# Designing a minibinder against a WbuC cupin domain

An arginine reaches out from a loop of the target, at the edge of a site that runs across a helix and several strands to a cluster of histidines. The target is a cupin fold metalloprotein, the WbuC cupin domain-containing protein from Rhodospirillales, and its partner is an 87-residue minibinder. All structures and binding outcomes here are computed, not measured.

Target sequence: MRTIDSRELADLTAAAAERPRRRLNINLHQDAADSVQRMVIAFEPETYIRPHRHPAQFETFILLRGRGTLLSFADDGRVETLVELAEDRVRVVEIPPGTWHSLVSRAEGTLVVEVKPGPYQPTAEADFAAWAPPEGHKDTDRCRDWMAQCTIGERYTHRA

Starting binder: MTEELKKKARELLEKIKDMSREEQVEELKKFLSELTEEKAAEAIQFMQNNPVYPKNSPHFNQIAMQIVQEEAAEELGLDPSYVYNPI

The two are predicted to dock like this:
């Protein structure tokens, strides 16, 4: 039996806040080949999650602490859905396979549980949104900030 | 992932367990640099999911390992997504 107690969650949050990417996770699955991936993810408001899709995998998120916005996008980058994850709003959301999506933290110390089919697979470049800046790009903060305030029907606009 | 690569990854974890973070990063870089990029990604995930210590808190070992792996991957120019599972 594996458990993750409040001290371990606090350690995860504190460690994540110190990383350049402001995120870390604890995996509950034992092997990348496991048929079900389960993890606890800590991420911060500064964290940039590049919009992407999983062609064959659903993805369930369960809010443990904090607040977030889950976004979905059309193939052309237009915002289709905005889901507010919070104790008093949506606590559980499931993303269908093939859906372009991203996630923005709305509070320091946000924690979610993620469940998706295995085995583990790296995301192919074609499955990152071409309109979204890659991680490490000078525009990632601007894109993240846009995702934090965008409305349904908008597209991300590049600056020249 | 081959059983031979798994064995080598476990041996690495045992070797570095009492080293400083800087020393752990250097040893991990040596290990990963000898692998193809695909094999490096597999080894990274395996080591996160197969903690060696501490005996009472395997999740804490995953945290420390991810930090070491992030630093090693950055210094080698590897895709950081190998360290972090996609959301």
């Amino acid at each position: 039996m594996r458990t993750i107690d409040s001290r371990e969650l606090a350690d995860l949050t504190a460690a994540a806040a110190e990383r350049p990417r402001r995120r870390l996770n604890i995996n509950l699955h034992q092997d990348a080949a496991d048929s079900v991936q389960r993890m606890v993810i800590a991420f911060e408001p500064e964290t940039y999650i590049r919009p992407h899709r999983h062609p064959a995998q659903f993805e369930t998120f369960i809010l443990l602490r904090g607040r977030g916005t889950l976004l979905s996008f059309a193939d052309d980058g237009r915002v289709e859905t905005l889901v507010e994850l919070a104790e008093d709003r949506v606590r559980v959301v499931e993303i269908p396979p093939g859906t372009w999506h991203s996630l923005v933290s709305r509070a320091e110390g946000t924690l979610v549980v993620e469940v998706k089919p295995g085995p583990y697979q790296p995301t192919a470049e074609a499955d990152f949104a071409a309109w979204a800046p890659p991680e490490g790009h000078k525009d990632t903060d601007r894109c993240r900030d846009w995702m934090a305030q965008c409305t349904i029907g908008e597209r991300y606009t590049h600056r020249a | 992932m081959t059983e031979e690569l798994k064995k080598k990854a476990r041996e690495l974890l045992e070797k570095i367990k009492d080293m400083s973070r800087e020393e752990q990063v250097e040893e991990l870089k040596k290990f990963l640099s000898e692998l193809t990029e695909e094999k490096a990604a597999e080894a990274i995930q395996f080591m996160q999911n197969n903690p060696v210590y501490p005996k009472n808190s395997p999740h804490f070992n995953q945290i420390a390992m991810q930090i070491v792996q992030e630093e090693a991957a950055e210094e080698l120019g590897l895709d950081p997504s190998y360290v972090y599972n996609p959301i």

Each trial makes substitutions in the current lead, initially the starting binder, and is compared with it.

## Trial 1: E70D

Problem: What happens when an acidic side chain on the binder's fourth helix is shortened?

Solution: E70D reduces predicted binding. Binder E70 forms a salt bridge with target R19. Aspartate keeps the charge but may lack the reach, although the new complex is too uncertain to show this.

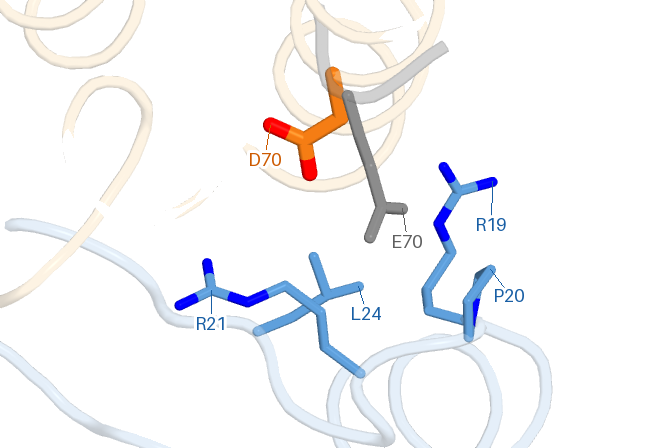
E70D near target R19 and L24, with the old side chain gray, the new one orange and target residues blue. Here and below, any dashes link polar atoms that lie close in one sampled model; the description keeps to bonds found in a majority of the models.

## Trial 2: H59W+P80Q

Problem: How does the binder take tryptophan in helix 4 and glutamine in its tail loop?

Solution: H59W+P80Q ranks lower. Binder H59 rests against target E8, and binder P80 against target R21. The bulky indole might crowd the site, but no reliable binding arrangement emerges, and either substitution could be responsible.

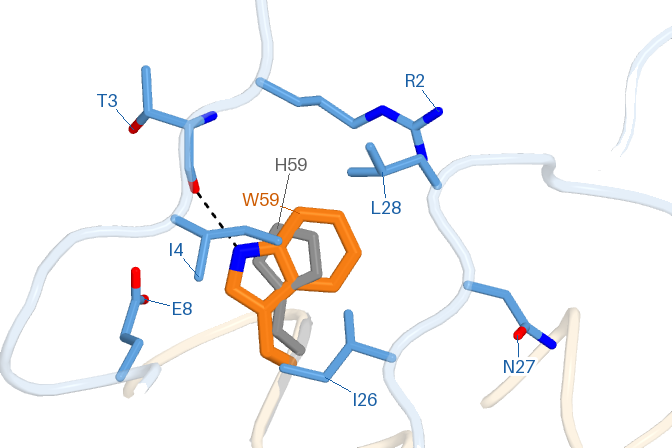
H59W beside target E8 and I26.

## Trial 3: Q62L

Problem: What does a hydrocarbon do in place of an amide on helix 4?

Solution: Q62L is a poorer predicted binder. Binder Q62 hydrogen-bonds to the backbone of target N27, which leucine's side chain cannot do. That loss is a plausible cause, though the variant's placement is uncertain.

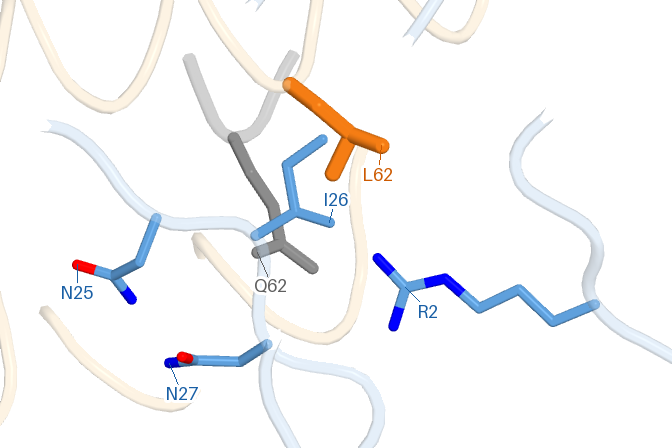
Q62L near target I26 and N27.

## Trial 4: I67D+P86N

Problem: What follows from adding an acid to helix 4 and replacing a tail proline?

Solution: I67D+P86N is predicted to destabilize the complex greatly. Binder I67 lies against target R19, while the backbone of binder P86 hydrogen-bonds to target K116. Losing hydrophobic contact or tail rigidity could hurt, but with no dependable structure, neither can be singled out.

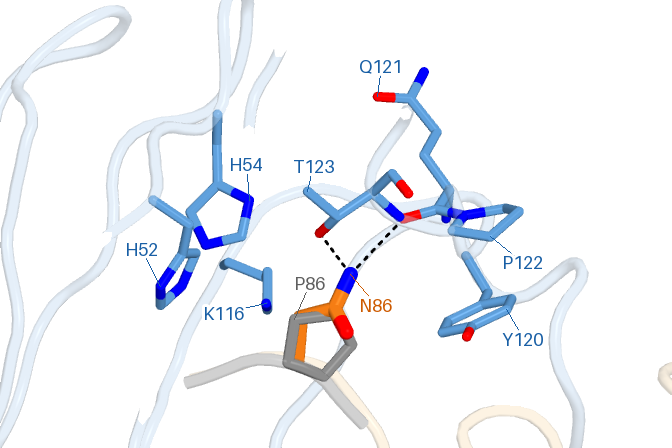
P86N among target H52, K116 and Y120.

## Trial 5: Q62E

Problem: How does an acid compare with an amide of nearly identical shape?

Solution: Q62E is predicted to bind more weakly. Its contacts cannot be read with confidence. Like leucine, glutamate lacks a side-chain hydrogen-bond donor, suggesting that binder Q62 donates to the backbone of target N27.

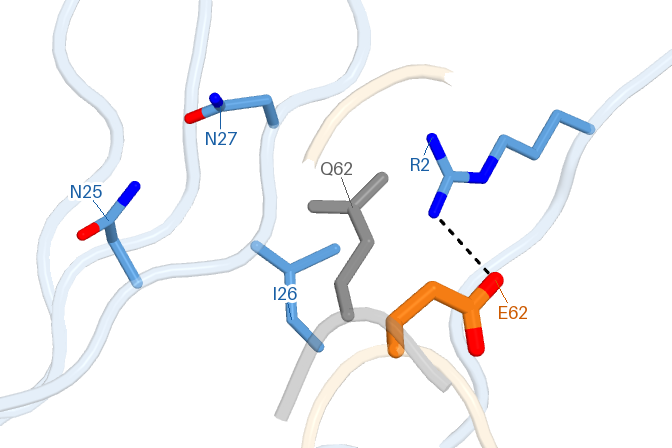
Q62E near target N25, I26 and N27.

## Trial 6: H59A

Problem: What happens when a ring on helix 4 shrinks to a methyl group?

Solution: Predicted binding is improved, and H59A becomes the current lead. Binder A59 keeps histidine's contact with target E8 and also meets target I26. The smaller, helix-favoring residue probably lets the surfaces settle closer.

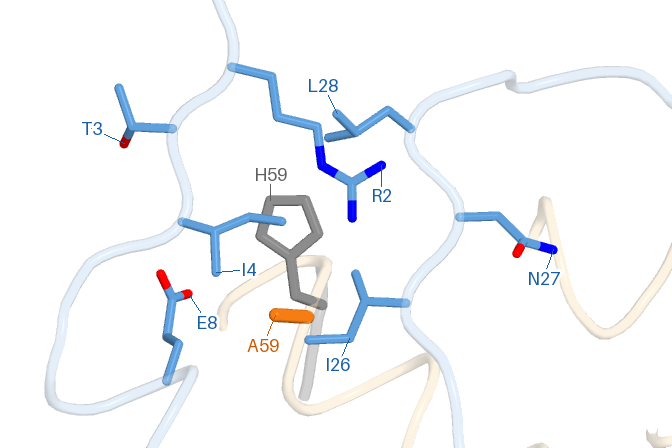
H59A beside target E8 and I26.

## Trial 7: Q48M+F60Q+Q62N

Problem: How does methionine in helix 3 combine with new amides in helix 4?

Solution: Q48M+F60Q+Q62N ranks higher and is carried forward. Binder N62 retains the hydrogen bond to target N27's backbone and the contact with target I26, consistent with a need for a donor. Binder M48 gives up glutamine's hydrogen bond and only grazes target N27. Binder Q60 brushes target D11, where phenylalanine had no lasting contact. These contacts do not explain the gain, and no substitution can claim it alone.

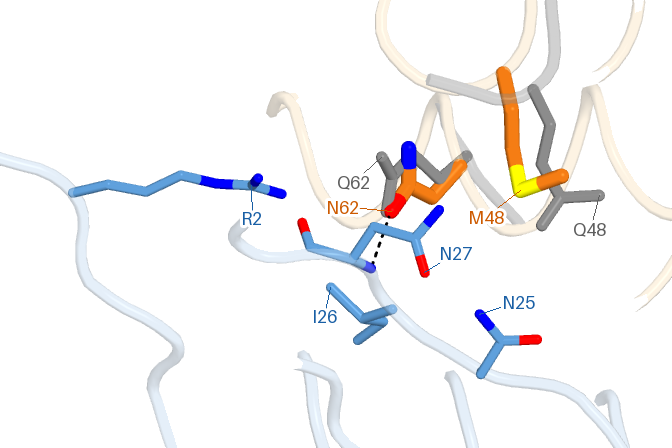
Q62N and Q48M around target I26 and N27.

## Trial 8: A59L+E70Y+N85K

Problem: What do larger side chains in helix 4 and the tail bring?

Solution: A59L+E70Y+N85K is a much poorer predicted binder, with no trustworthy placement. In the current lead, binder A59 fits against target E8 and I26, binder E70 pairs with target R19, and binder N85 contacts target R23 and Y120. Crowding, a lost salt bridge and a positive charge near arginine are all possible causes.

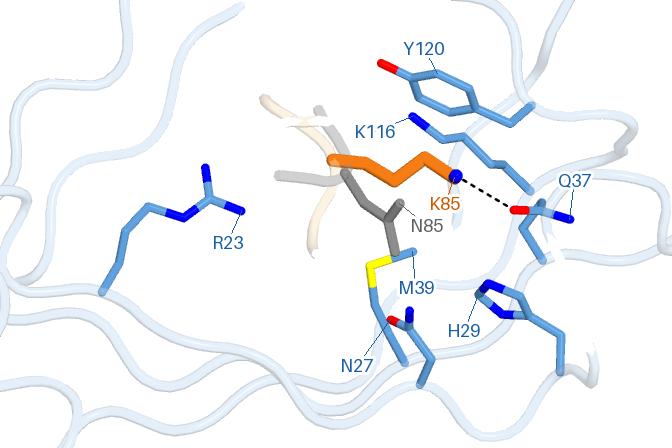
N85K near target R23, K116 and Y120.

## Trial 9: M48Q+N62P

Problem: What happens when glutamine returns to helix 3 and proline enters helix 4?

Solution: M48Q+N62P sharply reduces predicted binding. Binder position 48 only skims target N27 with either residue. Binder P62 loses asparagine's contacts with target I26 and N27, and binder S57 and A59 lose theirs with target E8 and I26, respectively. Proline, which has no donor and disrupts helices, is the likelier cause.

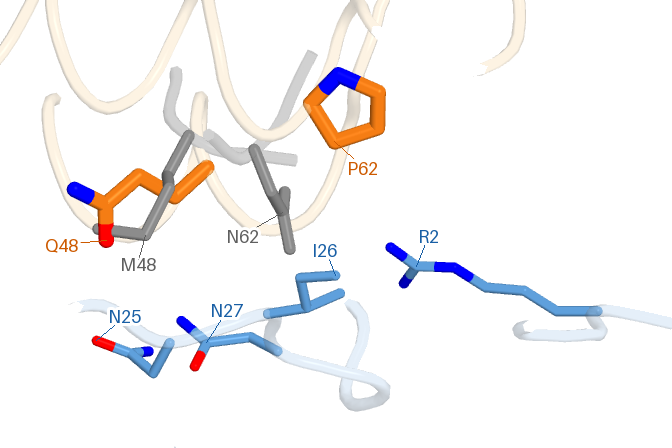
N62P and M48Q around target I26 and N27.

## Trial 10: I67L

Problem: Does moving a side-chain branch on helix 4 matter?

Solution: I67L is predicted to bind more weakly. Binder L67 still touches target R19 and adds target L24, but binder E71 loses its salt bridge with that arginine, and binder Y84 leaves target R21. Isoleucine's shape may help position the arginine among the binder's acids.

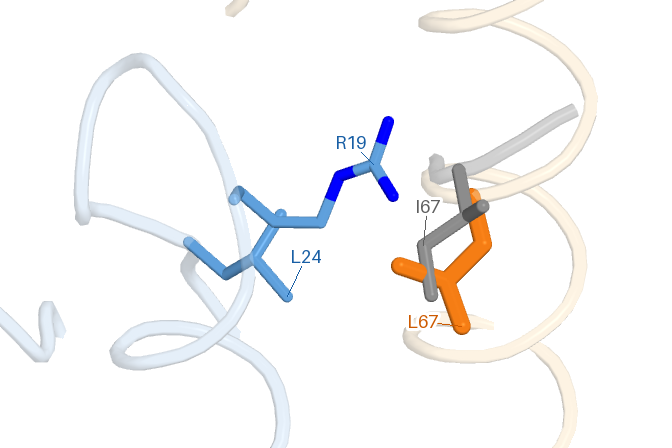
I67L beside target R19 and L24.

## Trial 11: P86L

Problem: What does leucine do in place of proline near the binder's C-terminus?

Solution: P86L leaves predicted binding essentially unchanged, so the current lead stays. The backbone hydrogen bond to target K116 persists, and leucine adds contacts with target H52, T123 and F128. Proline thus seems dispensable here, and extra contact need not bring a gain.

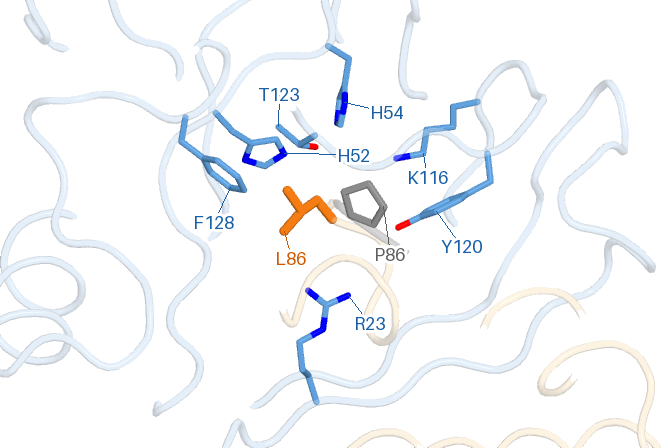
P86L among target H52, K116, T123 and F128.

## Trial 12: Y82K

Problem: How does a positive charge compare with an aromatic ring in the tail?

Solution: Y82K ranks about level with the current lead and is not kept. Contact with target P122 gives way to a salt bridge with target E125. Binder Y84 gains hydrogen bonds to target N25 and N27, while binder N85 loses its hold on target R23 and Y120. Gains and losses may cancel.

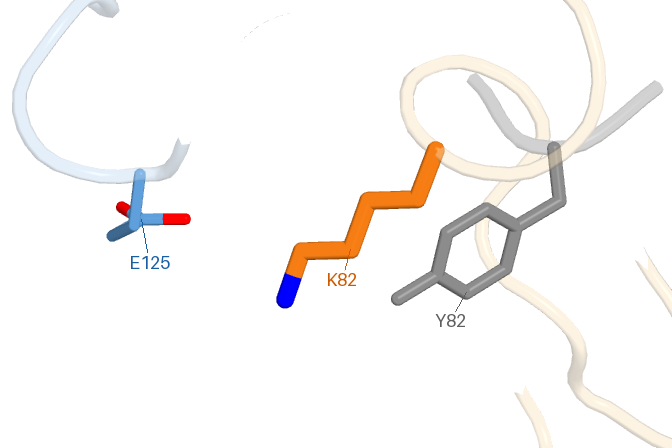
Y82K near target E125, with the old binder overlaid on the new pose.

## Trial 13: P80F

Problem: What does an aromatic ring do earlier in the tail?

Solution: With P80F, predicted binding is about the same, and proline stays. Binder P80 only brushes target R21 and E135 in the current lead, and phenylalanine finds no stable partner. The position appears peripheral.

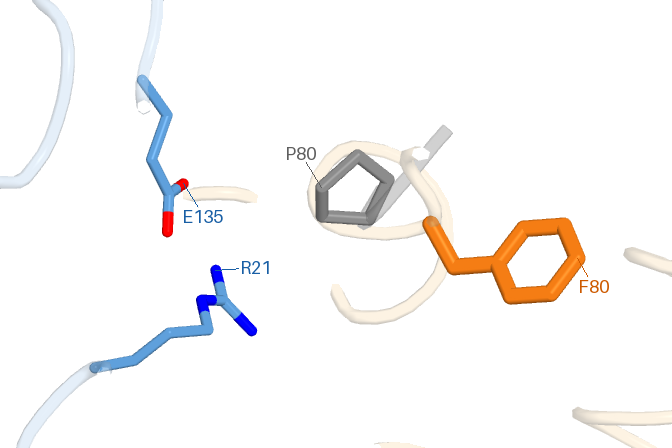
P80F near target R21 and E135.

## Trial 14: R10E+Q45I

Problem: What comes of reversing a charge in helix 1 and placing isoleucine in helix 3?

Solution: R10E+Q45I is predicted to stabilize the complex and becomes the current lead. Binder position 10 makes no lasting target contact before or after. Binder Q45 touches target A32 and Y120, whereas I45 sits against target Y120 and P122, rings that suit a hydrophobic partner. Binder Y84 also shifts onto target N25 and Y120. Better packing is plausible, but the charge reversal may contribute.

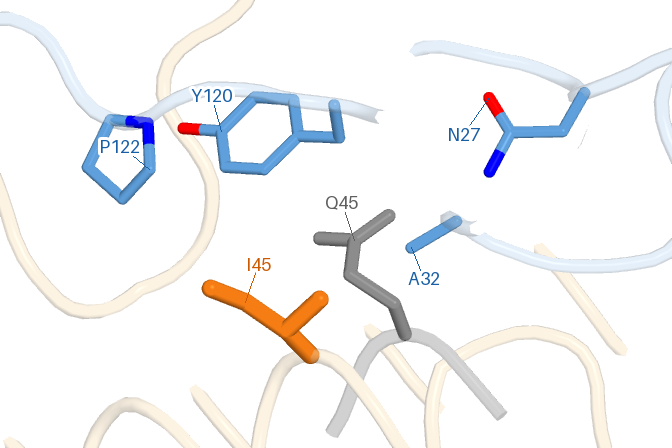
Q45I near target A32, Y120 and P122.

## Trial 15: R21K+Q69M+P80V

Problem: How does the binder respond to substitutions spread over helix 2, helix 4 and the tail?

Solution: R21K+Q69M+P80V ranks far lower. Binder K21 no longer has arginine's like-charge approach to target R19, binder position 69 remains without steady contact, and binder V80 grazes target R21. These local changes do not explain the drop. Elsewhere, binder N49 loses target N27 and binder Q66 loses packing against target N25, suggesting a broader shift.

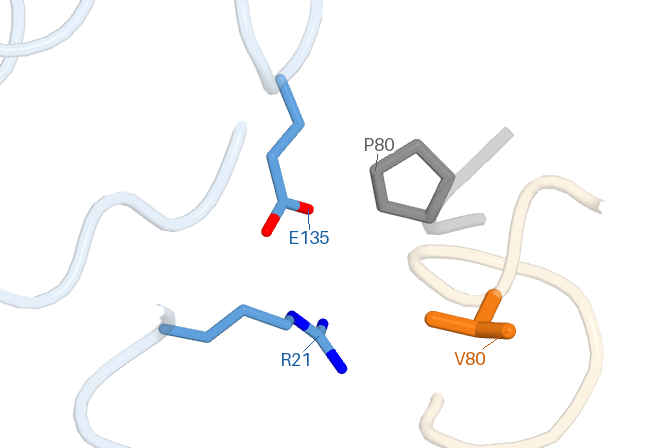
P80V near target R21 and E135.

## Trial 16: P58Q+E70W

Problem: What do glutamine and tryptophan do toward opposite ends of helix 4?

Solution: P58Q+E70W is predicted to bind much more weakly. Binder Q58 hydrogen-bonds to target R2, which proline only brushed. Binder W70 leans on target P20 and R21 but forfeits the salt bridge with target R19. That loss fits the other results at position 70, though it is not isolated here.

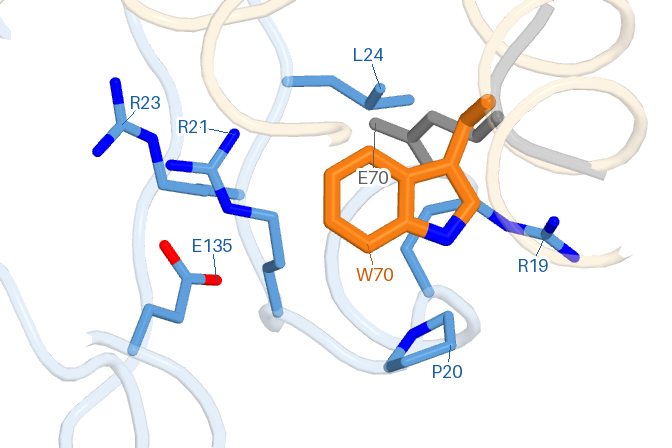
E70W among target R19, P20 and R21.

## Trial 17: S20P+N49S+L78I

Problem: What is the effect of substitutions in three separate binder loops?

Solution: Predicted binding is greatly reduced with S20P+N49S+L78I. Binder positions 20 and 78 have no persistent target contacts in either design. Binder N49 hydrogen-bonds to target N27 and the backbone of target H29 and Q30, while the shorter serine instead meets target D31 and A32. Losing that network probably hurts, although the other substitutions could disturb the fold.

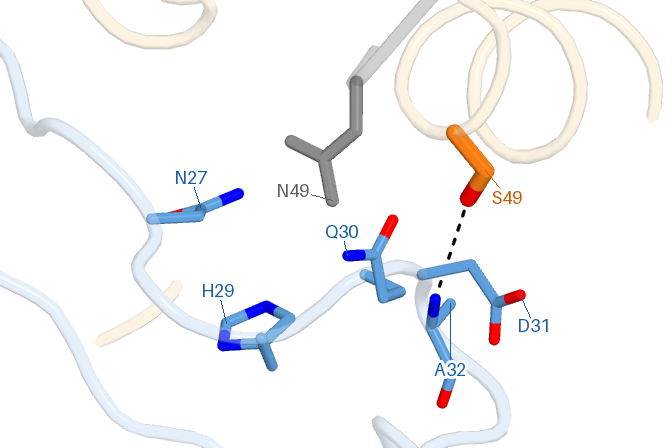
N49S beside target N27, H29, Q30, D31 and A32.

## What this target wants

The best design comes from trial 14 and carries R10E+Q45I+Q48M+H59A+F60Q+Q62N. It ranks far higher than the starting binder, with a confidently predicted interface.

Final binder: MTEELKKKAEELLEKIKDMSREEQVEELKKFLSELTEEKAAEAIIFMMNNPVYPKNSPAQNNIAMQIVQEEAAEELGLDPSYVYNPI

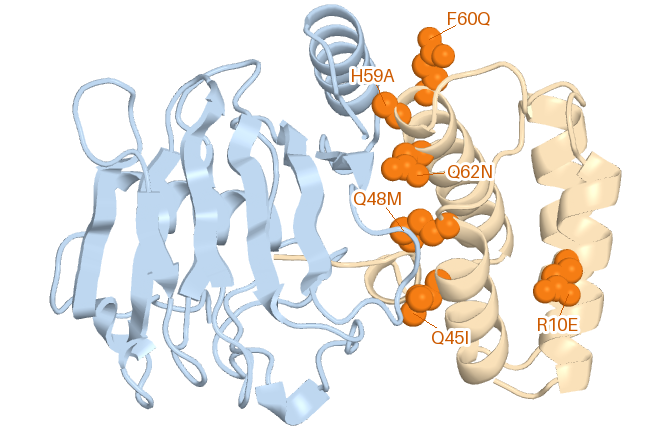
The final complex, with the target pale blue, the binder pale orange and side chains that differ from the start as orange spheres.

Along binder helix 4, the predictions favor a small residue at 59 against target E8 and I26, and an amide at 62 for the backbone of target N27. Around target R19, they favor isoleucine at binder 67 and glutamate at 70, with binder E71 also pairing with the arginine. With less certainty, since the substitutions came in groups, they favor hydrophobic I45 against target Y120 and P122, and binder N49 beside target N27, H29 and Q30.

Binder I63, Q66, Y84 and I87 also carry the modelled interface, though none is varied. The terminal I87 packs against target R23, I41 and I49, and its backbone bonds to target H52, H54 and E114. Binder positions 80, 82 and 86 each tolerate a tested replacement without predicted gain.

The predictions argue against bulk at binder 59, side chains without a donor at 62, reshaping I67, and shortening or neutralizing E70.